# Editing a helical minibinder against a MOSC domain-containing protein

Target, a MOSC domain-containing protein from Candidatus Terrybacteria: MTVVGTYLGGEGATRSEPRTWISATLDGLLLDRHFGRTKQTGVRERFVQKGTDVLNLRQVSIVSEEELAEIAGALRLPDVTAEDLGANICLRGVARLTQLPAGTLLLFESGAVLFVTGENKPCTGLGEELQWRYLSRRRLAEKFVRAALGKRGLVAIVVKPGLIKTGSAVEIRTPNSHHAVP

Starting binder, 71 residues: SFPSEEDDEQLLEMLRELLELIEKANPNDPRFQKLMEQVEDLIEDYKEGNMSMIETLEEMKQIMKEFQALR

A model of the two together, with the target as the first chain:
């Protein structure tokens, strides 16, 4: 399994931009808009009152090349890119990346390790950004949410620091399925 | 091999991006001016070979943490 792209998203930008490598720290990705060990809660943190300071469980956004192609096909677009989705990492060789469970580990050549915290569900804001690229397409923003459901990728936190480099290998380890301890 | 000349150039570009980010937030606040000076010092120290890439990235992280706390 291969890292085919690494990207950072700047303050206020929906789109991410390619880099040859990104620096994963326990506080998140350097220069990324989601950098921080903590964050204030929003609509996605339903277990606490809004504006509460909590751990940032969404430091890194990960997509697969295969799922991007499925989204593009469903929308009848030439492509949908990792940048379009504001992703930080694009992987090749993981056809059902979004189906990986929370607790999955991504182990990079550098020794960096990401811990998957859950699915990254599509939102209308990304659909609106994609619509801007394809002005001739009607209702693309609305269609994006349906087309990307279950295919928009994962969010993760950094649990071991290191550099993540475009072109490097990655190992995926899903949580062990323990039947009841015999 | 790491670091390469391309890796050095990307690190220096990232440091310049951090400098711009801090400057845009509030260039006249002494606390932000101090952070900008720290980034400028990192750029010079890295260019002169006085700090490794790993050390520079760690200091960059600390500056980013302080920056987030101030704004």
């Amino acid at each position: 399994m291969t890292v085919v792209g690494t990207y950072l998203g700047g303050e206020g930008a929906t789109r991410s931009e390619p880099r040859t490598w990104i620096s994963a720290t326990l506080d998140g990705l350097l220069l990324d808009r989601h950098f921080g060990r903590t964050k204030q809660t929003g609509v996605r943190e339903r277990f606490v009152q809004k504006g509460t300071d909590v751990l940032n469980l969404r430091q890194v956004s990960i997509v697969s090349e295969e799922e991007l192609a499925e989204i593009a096909g469903a929308l009848r677009l030439p492509d949908v890119t990792a940048e379009d989705l504001g992703a930080n990492i694009c992987l090749r060789g993981v056809a059902r990346l979004t189906q990986l469970p929370a607790g999955t580990l991504l182990l990079f050549e550098s020794g960096a390790v990401l811990f998957v915290t859950g699915e990254n569900k599509p939102c209308t804001g990304l659909g609106e950004e994609l619509q801007w690229r394809y002005l001739s397409r009607r209702r693309l923003a609305e269609k994006f949410v349906r087309a990307a459901l279950g295919k928009r990728g994962l969010v993760a936190i950094v649990v071991k620091p290191g550099l993540i480099k475009t072109g490097s290998a990655v190992e995926i380890r899903t949580p062990n399925s323990h039947h009841a301890v015999p | 091999s790491f670091p390469s000349e391309e890796d050095d150039e990307q690190l220096l570009e990232m440091l310049r991006e951090l400098l711009e980010l801090i400057e845009k937030a509030n260039p006249n606040d002494p606390r932000f001016q101090k952070l900008m000076e720290q980034v400028e010092d990192l750029i010079e120290d890295y260019k002169e070979g006085n700090m490794s890439m790993i050390e520079t990235l760690e200091e960059m992280k600390q500056i980013m943490k302080e920056f987030q706390a101030l704004r």

The site on the target combines strand residues W21, S23, L163 and K165 with loop residues L8, E11, R19, T20, T25, D27, L30, L31, D32, F35 and G36. The binder meets it mainly through helices 1 and 3. Every structure and outcome described here is computed, and none is measured.

At the start, binder L11, M14, L18, M53, L57, M60 and M64 cover a hydrophobic patch formed by target W21, L30, L31 and F35. Around it, binder D7, E17, K65 and R71 form salt bridges with target K165, R19, D27 and E11, respectively. Each step edits the baseline, meaning the best design so far, and is compared with it. All edits are to the binder.

## Around target W21 and R19

Step 1 makes F2->V, L11->I, L18->V and M53->Y, and the set is computed to be strongly unfavorable. Binder position 2, in a loop, has no stable contact in either form. On helix 1, I11 still meets target W21 and V18 still meets target L31. On helix 3, Y53 rests on target L163, having left W21. Binder M60 loses target L31, M64 loses L30 and Q10 loses a hydrogen bond to T20, though M14 gains L30. Beta-branched side chains may fit the patch less snugly than leucines, but no edit can be blamed alone. The starting design remains the baseline.

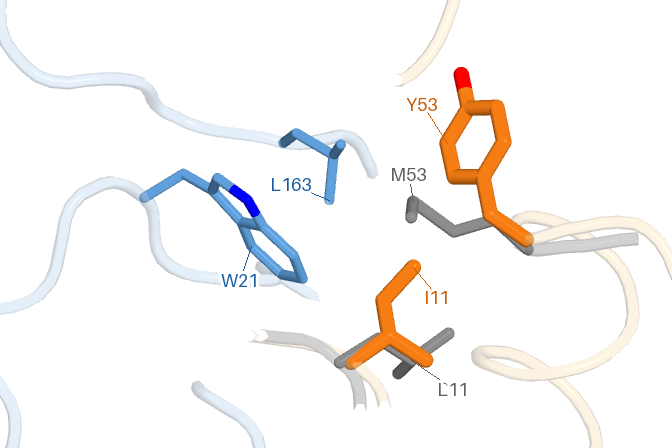
M53->Y and L11->I near target W21 and L163, with old side chains in gray, new ones in orange and target residues in blue. Here and below, any dashes link polar atoms that lie close in one sampled model; the discussion ignores those that don't recur across predictions.

Step 2 combines D7->H, Q10->M, L11->I and E17->R, all on helix 1, with a result computed to be very unfavorable. Binder H7 lies against target W21 but lacks the aspartate's hydrogen bond to it and its salt bridge with target K165. Binder M10 keeps the packing on target R19 and W21 but cannot replace glutamine's hydrogen bonds to T20 and the nearby backbone. Binder I11 stays on target W21, while R17 puts a positive charge beside target R19. Lost polar pairings and charge repulsion plausibly add up, and the edits are dropped.

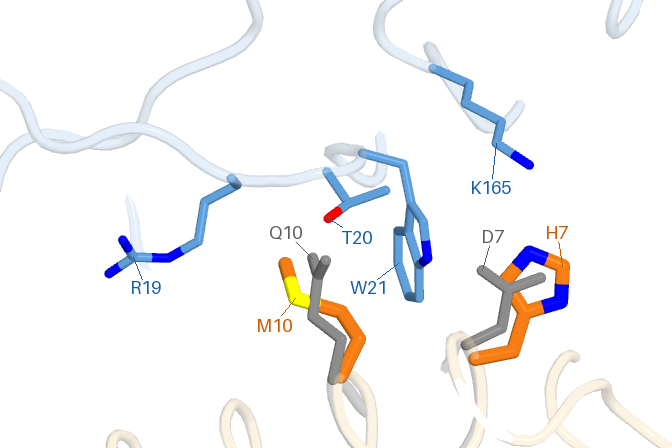
Q10->M and D7->H beside target R19, T20, W21 and K165.

In step 3, Q10->W, L21->Y, M53->W and Q68->M are together computed to be highly unfavorable. The variant cannot be placed reliably on the target, so its contacts are unknown. In the baseline, binder Q10 and Q68 hydrogen-bond to the target backbone, M53 sits on target W21, and binder L21 only grazes target E11. Large aromatic rings may crowd the interface, and methionine cannot bond as an amide does, but both explanations are conjecture. Nothing is kept.

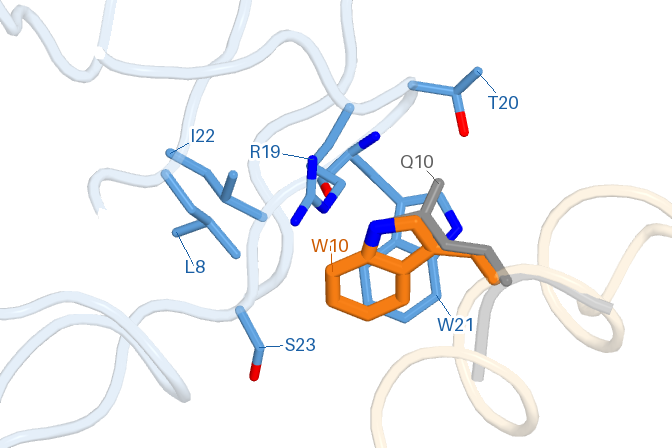
Q10->W overlaid on the baseline pose, with target L8, R19, T20, W21, I22 and S23.

## The leucine patch and its charged borders

Step 4 tries M14->L, Q33->I, K61->R and Q62->K, which are computed to be about neutral. Binder L14 covers target W21 and L31 as methionine did. Binder positions 33, on helix 2, and 62, on helix 3, form no lasting contact before or after. Binder R61 keeps target T25 and L30, leaves F35 and adds a salt bridge with D27. Meanwhile, binder M60 loses target L30 and L31, and K65 loses F35. The new charge pair may be offset by the lost packing. The baseline is unchanged.

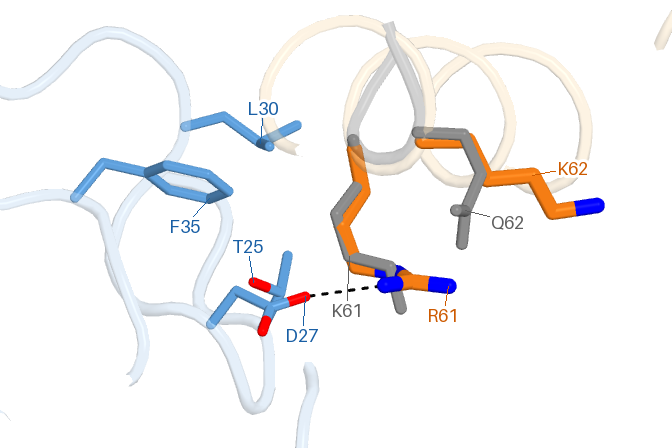
K61->R and Q62->K, shown with target T25, D27, L30 and F35.

Step 5 introduces L11->Y and E17->Y, a pair computed to be sharply unfavorable. Binder Y11 remains on target W21. Binder Y17 keeps target L31 and trades the R19 salt bridge for a hydrogen bond to the backbone of target E11. Binder F2 and L21 also gain packing, on target W21 and E11. The bulky rings may fit poorly, but the contacts do not account for so large a decline. Both edits are discarded.

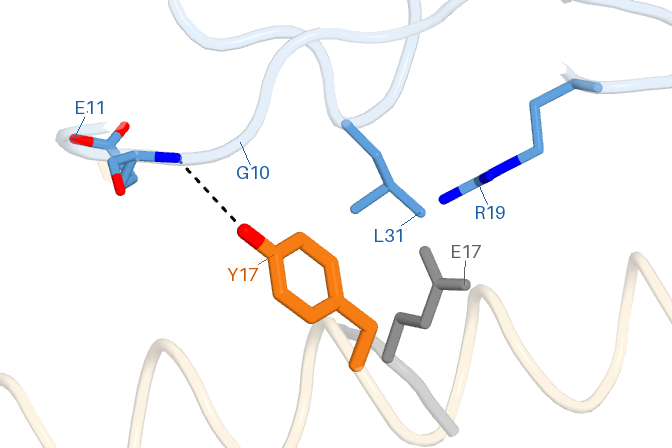
E17->Y among target G10, E11, R19 and L31.

For step 6, F2->Q with M60->R is computed to be strongly unfavorable, and no dependable binding pose emerges. Binder F2 has no consistent contact in the baseline, whereas M60 lies on target L30 and L31. Arginine is therefore the likelier cause, since burying a charge against leucines strips away its water without offering a partner. The edits are not tested separately, and neither is kept.

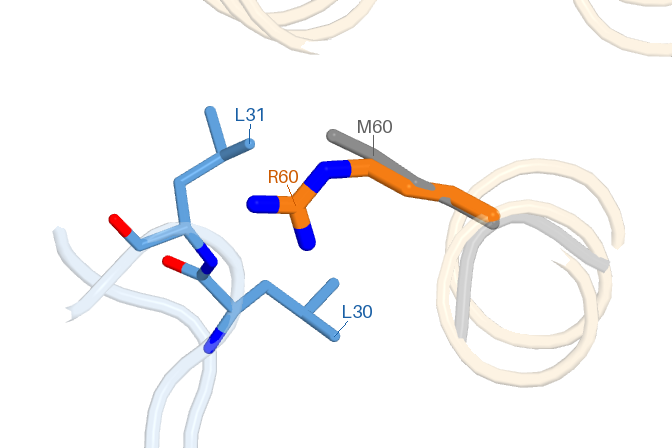
M60->R superimposed on the baseline pose, next to target L30 and L31.

Step 7 brings together E17->R, M53->A, M60->L and Q68->V, and the combination is computed to be very unfavorable. Binder R17 finds a salt bridge with the target's own E17, but again sits near the like charge of target R19. Binder A53 no longer reaches target W21, L60 holds L30 without L31, and V68 touches F35 without bonding to its backbone. Binder D7 also loses its salt bridge, and L57 and K61 lose some packing, although F2 and M14 gain some. Repulsion and thinner coverage of the patch are plausible causes. The baseline stands.

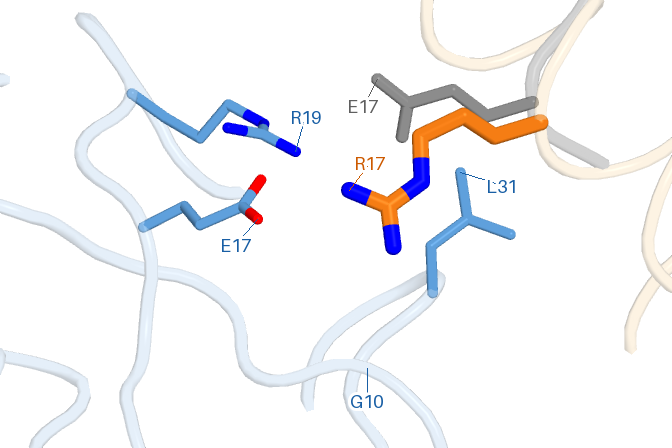
Binder E17->R with target G10, E17, R19 and L31.

Step 8, E17->L plus L57->V, is computed to be markedly unfavorable. Binder L17 gives up the salt bridge and the packing on target L31, and only brushes R19. Binder L57 bridges target W21 and L30 from helix 3, whereas the shorter valine scarcely reaches them or S23. Binder D7 loses its hydrogen bond to target W21, K61 loses F35 and M64 loses L31. A gap at the center may loosen both helices. The pair is set aside.

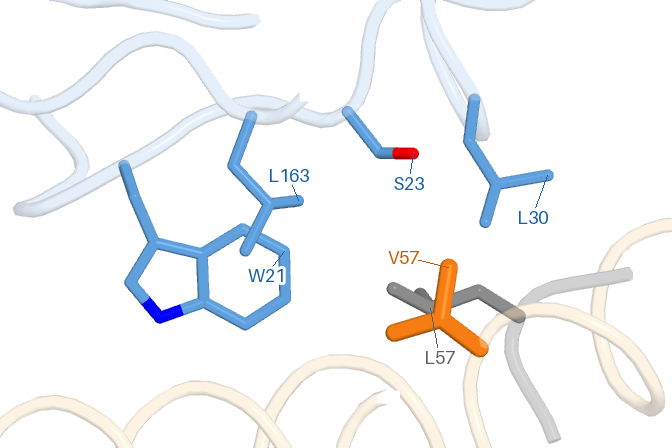
L57->V facing target W21, S23, L30 and L163.

## Helix 3 and the target loop from T25 to F35

Step 9 makes L11->F, M53->F, K61->R and Q68->F, which are computed to be unfavorable, though less severely. Binder F11 stays on target W21, F53 spans W21 and L163, and R61 again exchanges F35 packing for a D27 salt bridge. Binder F68 touches target F35 but lacks the backbone hydrogen bond. Elsewhere, binder L57 loses both target W21 and L30, and K65 loses its salt bridge. The added rings may together hold the binder's center away from the patch. None of the edits carries forward.

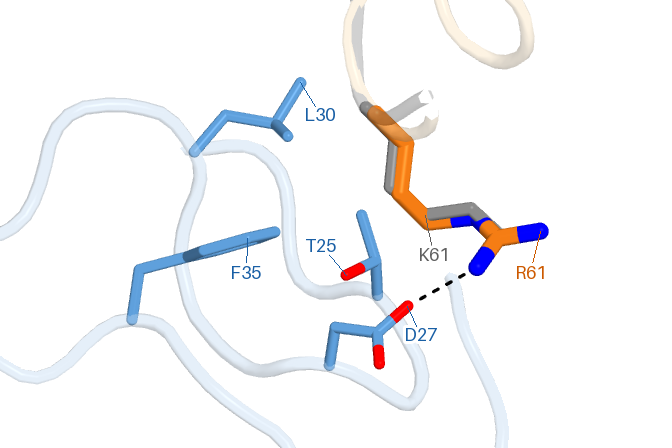
K61->R alongside target T25, D27, L30 and F35.

In step 10, L11->V, E17->V, K61->H and Q68->V are computed to be roughly neutral. Binder V11, V17 and V68 keep packing on target W21, L31 and F35, respectively. The salt bridges from binder positions 7 and 17 disappear, as do the hydrogen bond from position 68 and one from Q10 to target T20. Binder H61 retains lysine's packing and adds hydrogen bonds to target T25 and D27, which may compensate. The lost polar contacts thus appear dispensable in this combination. The baseline does not move.

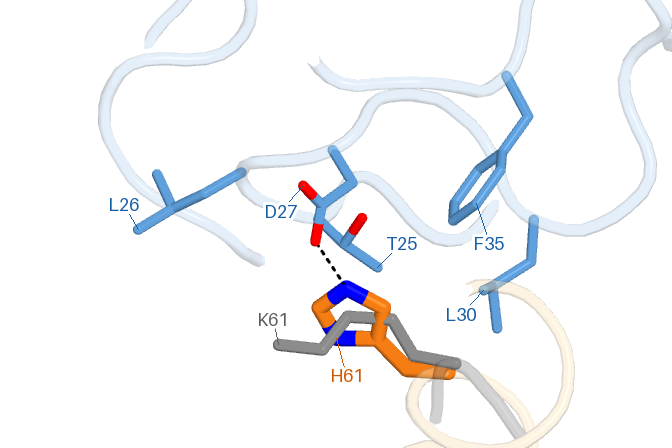
K61->H with target T25, L26, D27, L30 and F35.

Step 11 pairs L57->V with K65->Q, and the outcome is computed to be strongly unfavorable. Binder V57 keeps target L30 but loses W21. Binder Q65 still lies on target D27 and F35, with a hydrogen bond replacing the salt bridge. Packing also falls away at binder E17, K61 and M64. Valine at 57 is shared with step 8, suggesting that this position needs leucine's reach, although the edit is never tested alone. The pair is dropped.

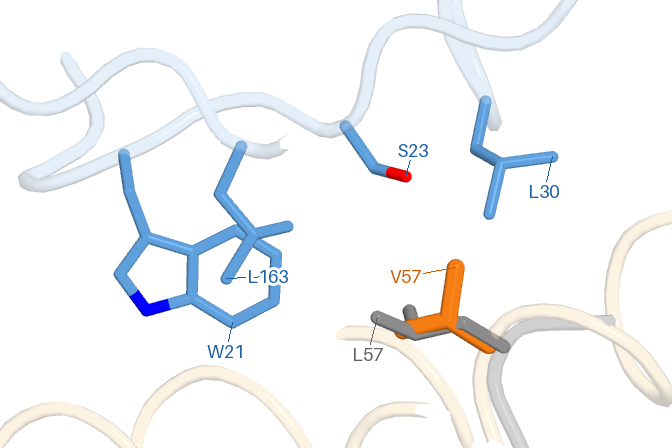
L57->V near target W21, S23, L30 and L163.

Step 12 makes K61->R and K65->V, and this is computed to be favorable. Binder R61 takes over the salt bridge with target D27, keeping T25 and L30 but leaving F35. Binder V65 packs against target D27 and F35 without a charge, and farther away Q10 loses a hydrogen bond to target T20. Arginine at 61 brought no net gain in steps 4 and 9, where K65 remained. It may work best as the only positive partner for target D27, with a compact nonpolar neighbor beside F35. Both edits enter the baseline.

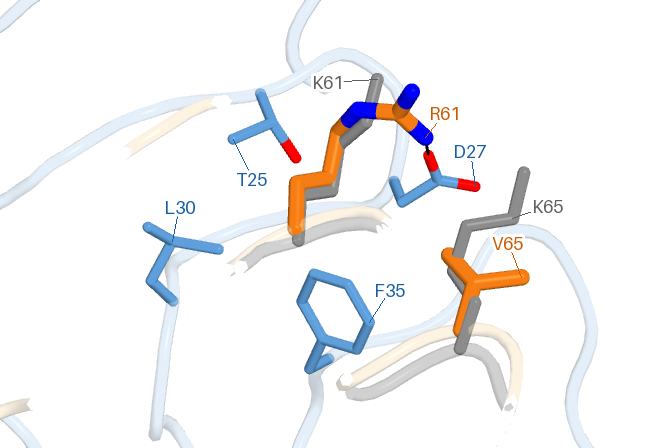
K61->R and K65->V against target T25, D27, L30 and F35.

## The hydrophobic center and helix 1

Against this new baseline, step 13 tests Q10->R, M60->E, R61->K and M64->I, computed to be highly unfavorable. Binder R10 loses glutamine's backbone hydrogen bonds and brings a positive charge close to target R19. Binder E60 hardly meets target L30 and L31, which methionine covered. The other edits look conservative: binder K61 pairs with target D27 and reaches F35, while I64 keeps L30, L31 and F35. The misplaced charges are the likeliest causes, echoing steps 2, 6 and 7. The baseline is retained.

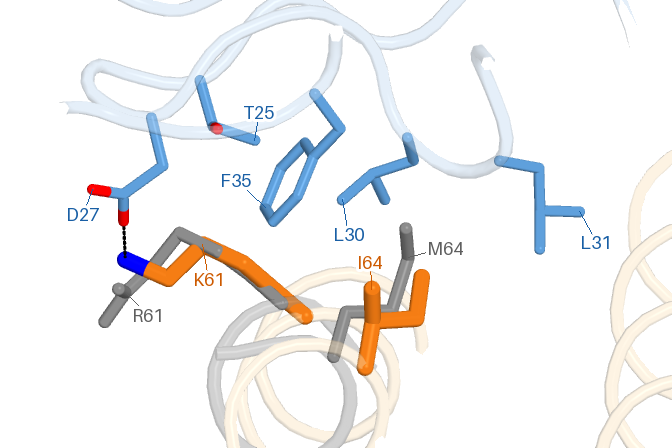
R61->K and M64->I with target T25, D27, L30, L31 and F35.

Step 14 applies S4->T, M14->L, M53->F and M60->I, a set computed to be favorable. Binder position 4, in a loop, stays clear of the target. Binder L14 preserves packing on target W21 and L31, F53 extends from W21 to L163, and I60 holds L30 while releasing L31. Binder R61 gains target F35, binder L21 settles on target E11, and Q10 recovers its hydrogen bond to T20. Replacing flexible methionines with stiffer hydrophobic side chains may lower the cost of ordering the interface. Credit belongs to the group, since L14 and F53 also appeared in steps 4 and 9 without a net gain. All four edits join the baseline.

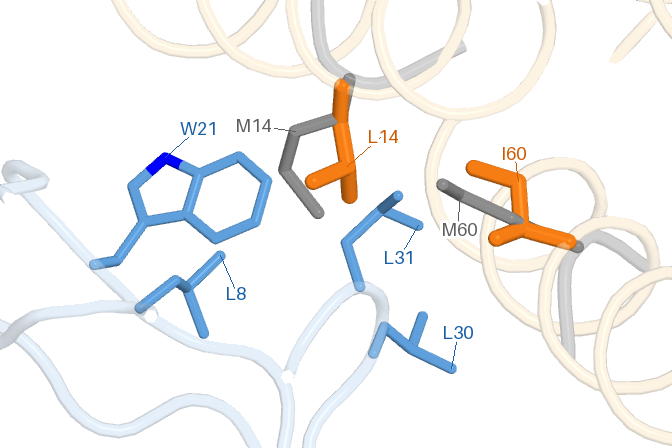
M14->L and M60->I by target L8, W21, L30 and L31.

Step 15 makes Q10->M, L14->R, L21->K and I60->Y, and they are computed to be very unfavorable. The binder shifts on the target. Binder M10 leaves target T20 and W21 for L8 and R19. Binder R14 loses target W21 and hydrogen-bonds to the backbone of L31, while Y60 moves from L30 to L31. Binder K21 gains a salt bridge with target E11, but D7 and E17 lose theirs, and D7 also loses its hydrogen bond to target W21. A charge and a bulky ring in the hydrophobic center may force the shift. The edits are not kept.

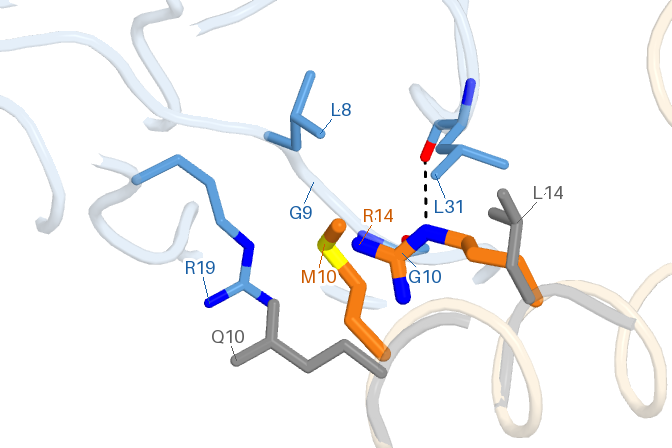
Q10->M and L14->R with target L8, G9, G10, R19 and L31, the baseline binder being overlaid on the variant's pose.

## The complex as a whole

The best design is the one from step 14, carrying S4->T, M14->L, M53->F, M60->I, K61->R and K65->V. It is computed to be favorable relative to the start, and its interface is predicted with confidence.

Final binder: SFPTEEDDEQLLELLRELLELIEKANPNDPRFQKLMEQVEDLIEDYKEGNMSFIETLEEIRQIMVEFQALR

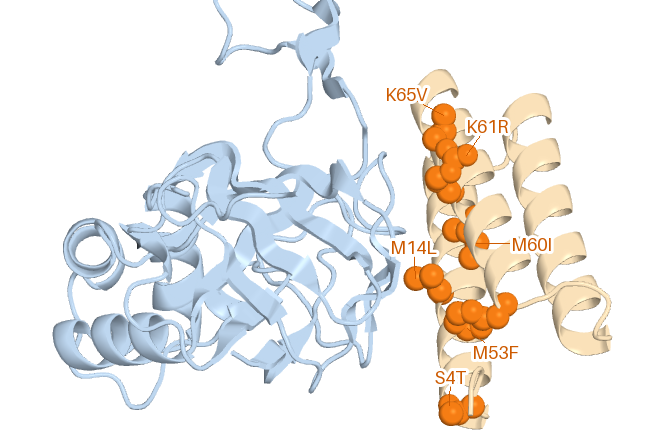
The final complex, with the target in pale blue, the binder in pale orange and side chains that differ from the start as orange spheres.

The predictions favor a continuous hydrophobic face over target W21, L30, L31 and F35. Binder L11, L14, L18, L57, I60 and M64 supply it with medium-sized side chains, and F53 extends it to target L163. At target D27, they favor arginine at binder position 61 together with a small nonpolar residue at 65.

Around the rim, the preferred design keeps acidic binder D7 and E17 opposite target K165 and R19, and binder R71 opposite target E11. Glutamines at binder positions 10 and 68 hydrogen-bond to target T20 and the backbone of F35. Some of these polar contacts appear replaceable.

The predictions argue against charges at binder positions 14 and 60, positive residues at 10 or 17 beside target R19, shortening L57, and adding several aromatic rings at once. Because the edits come in groups, each of these preferences is an inference from combinations.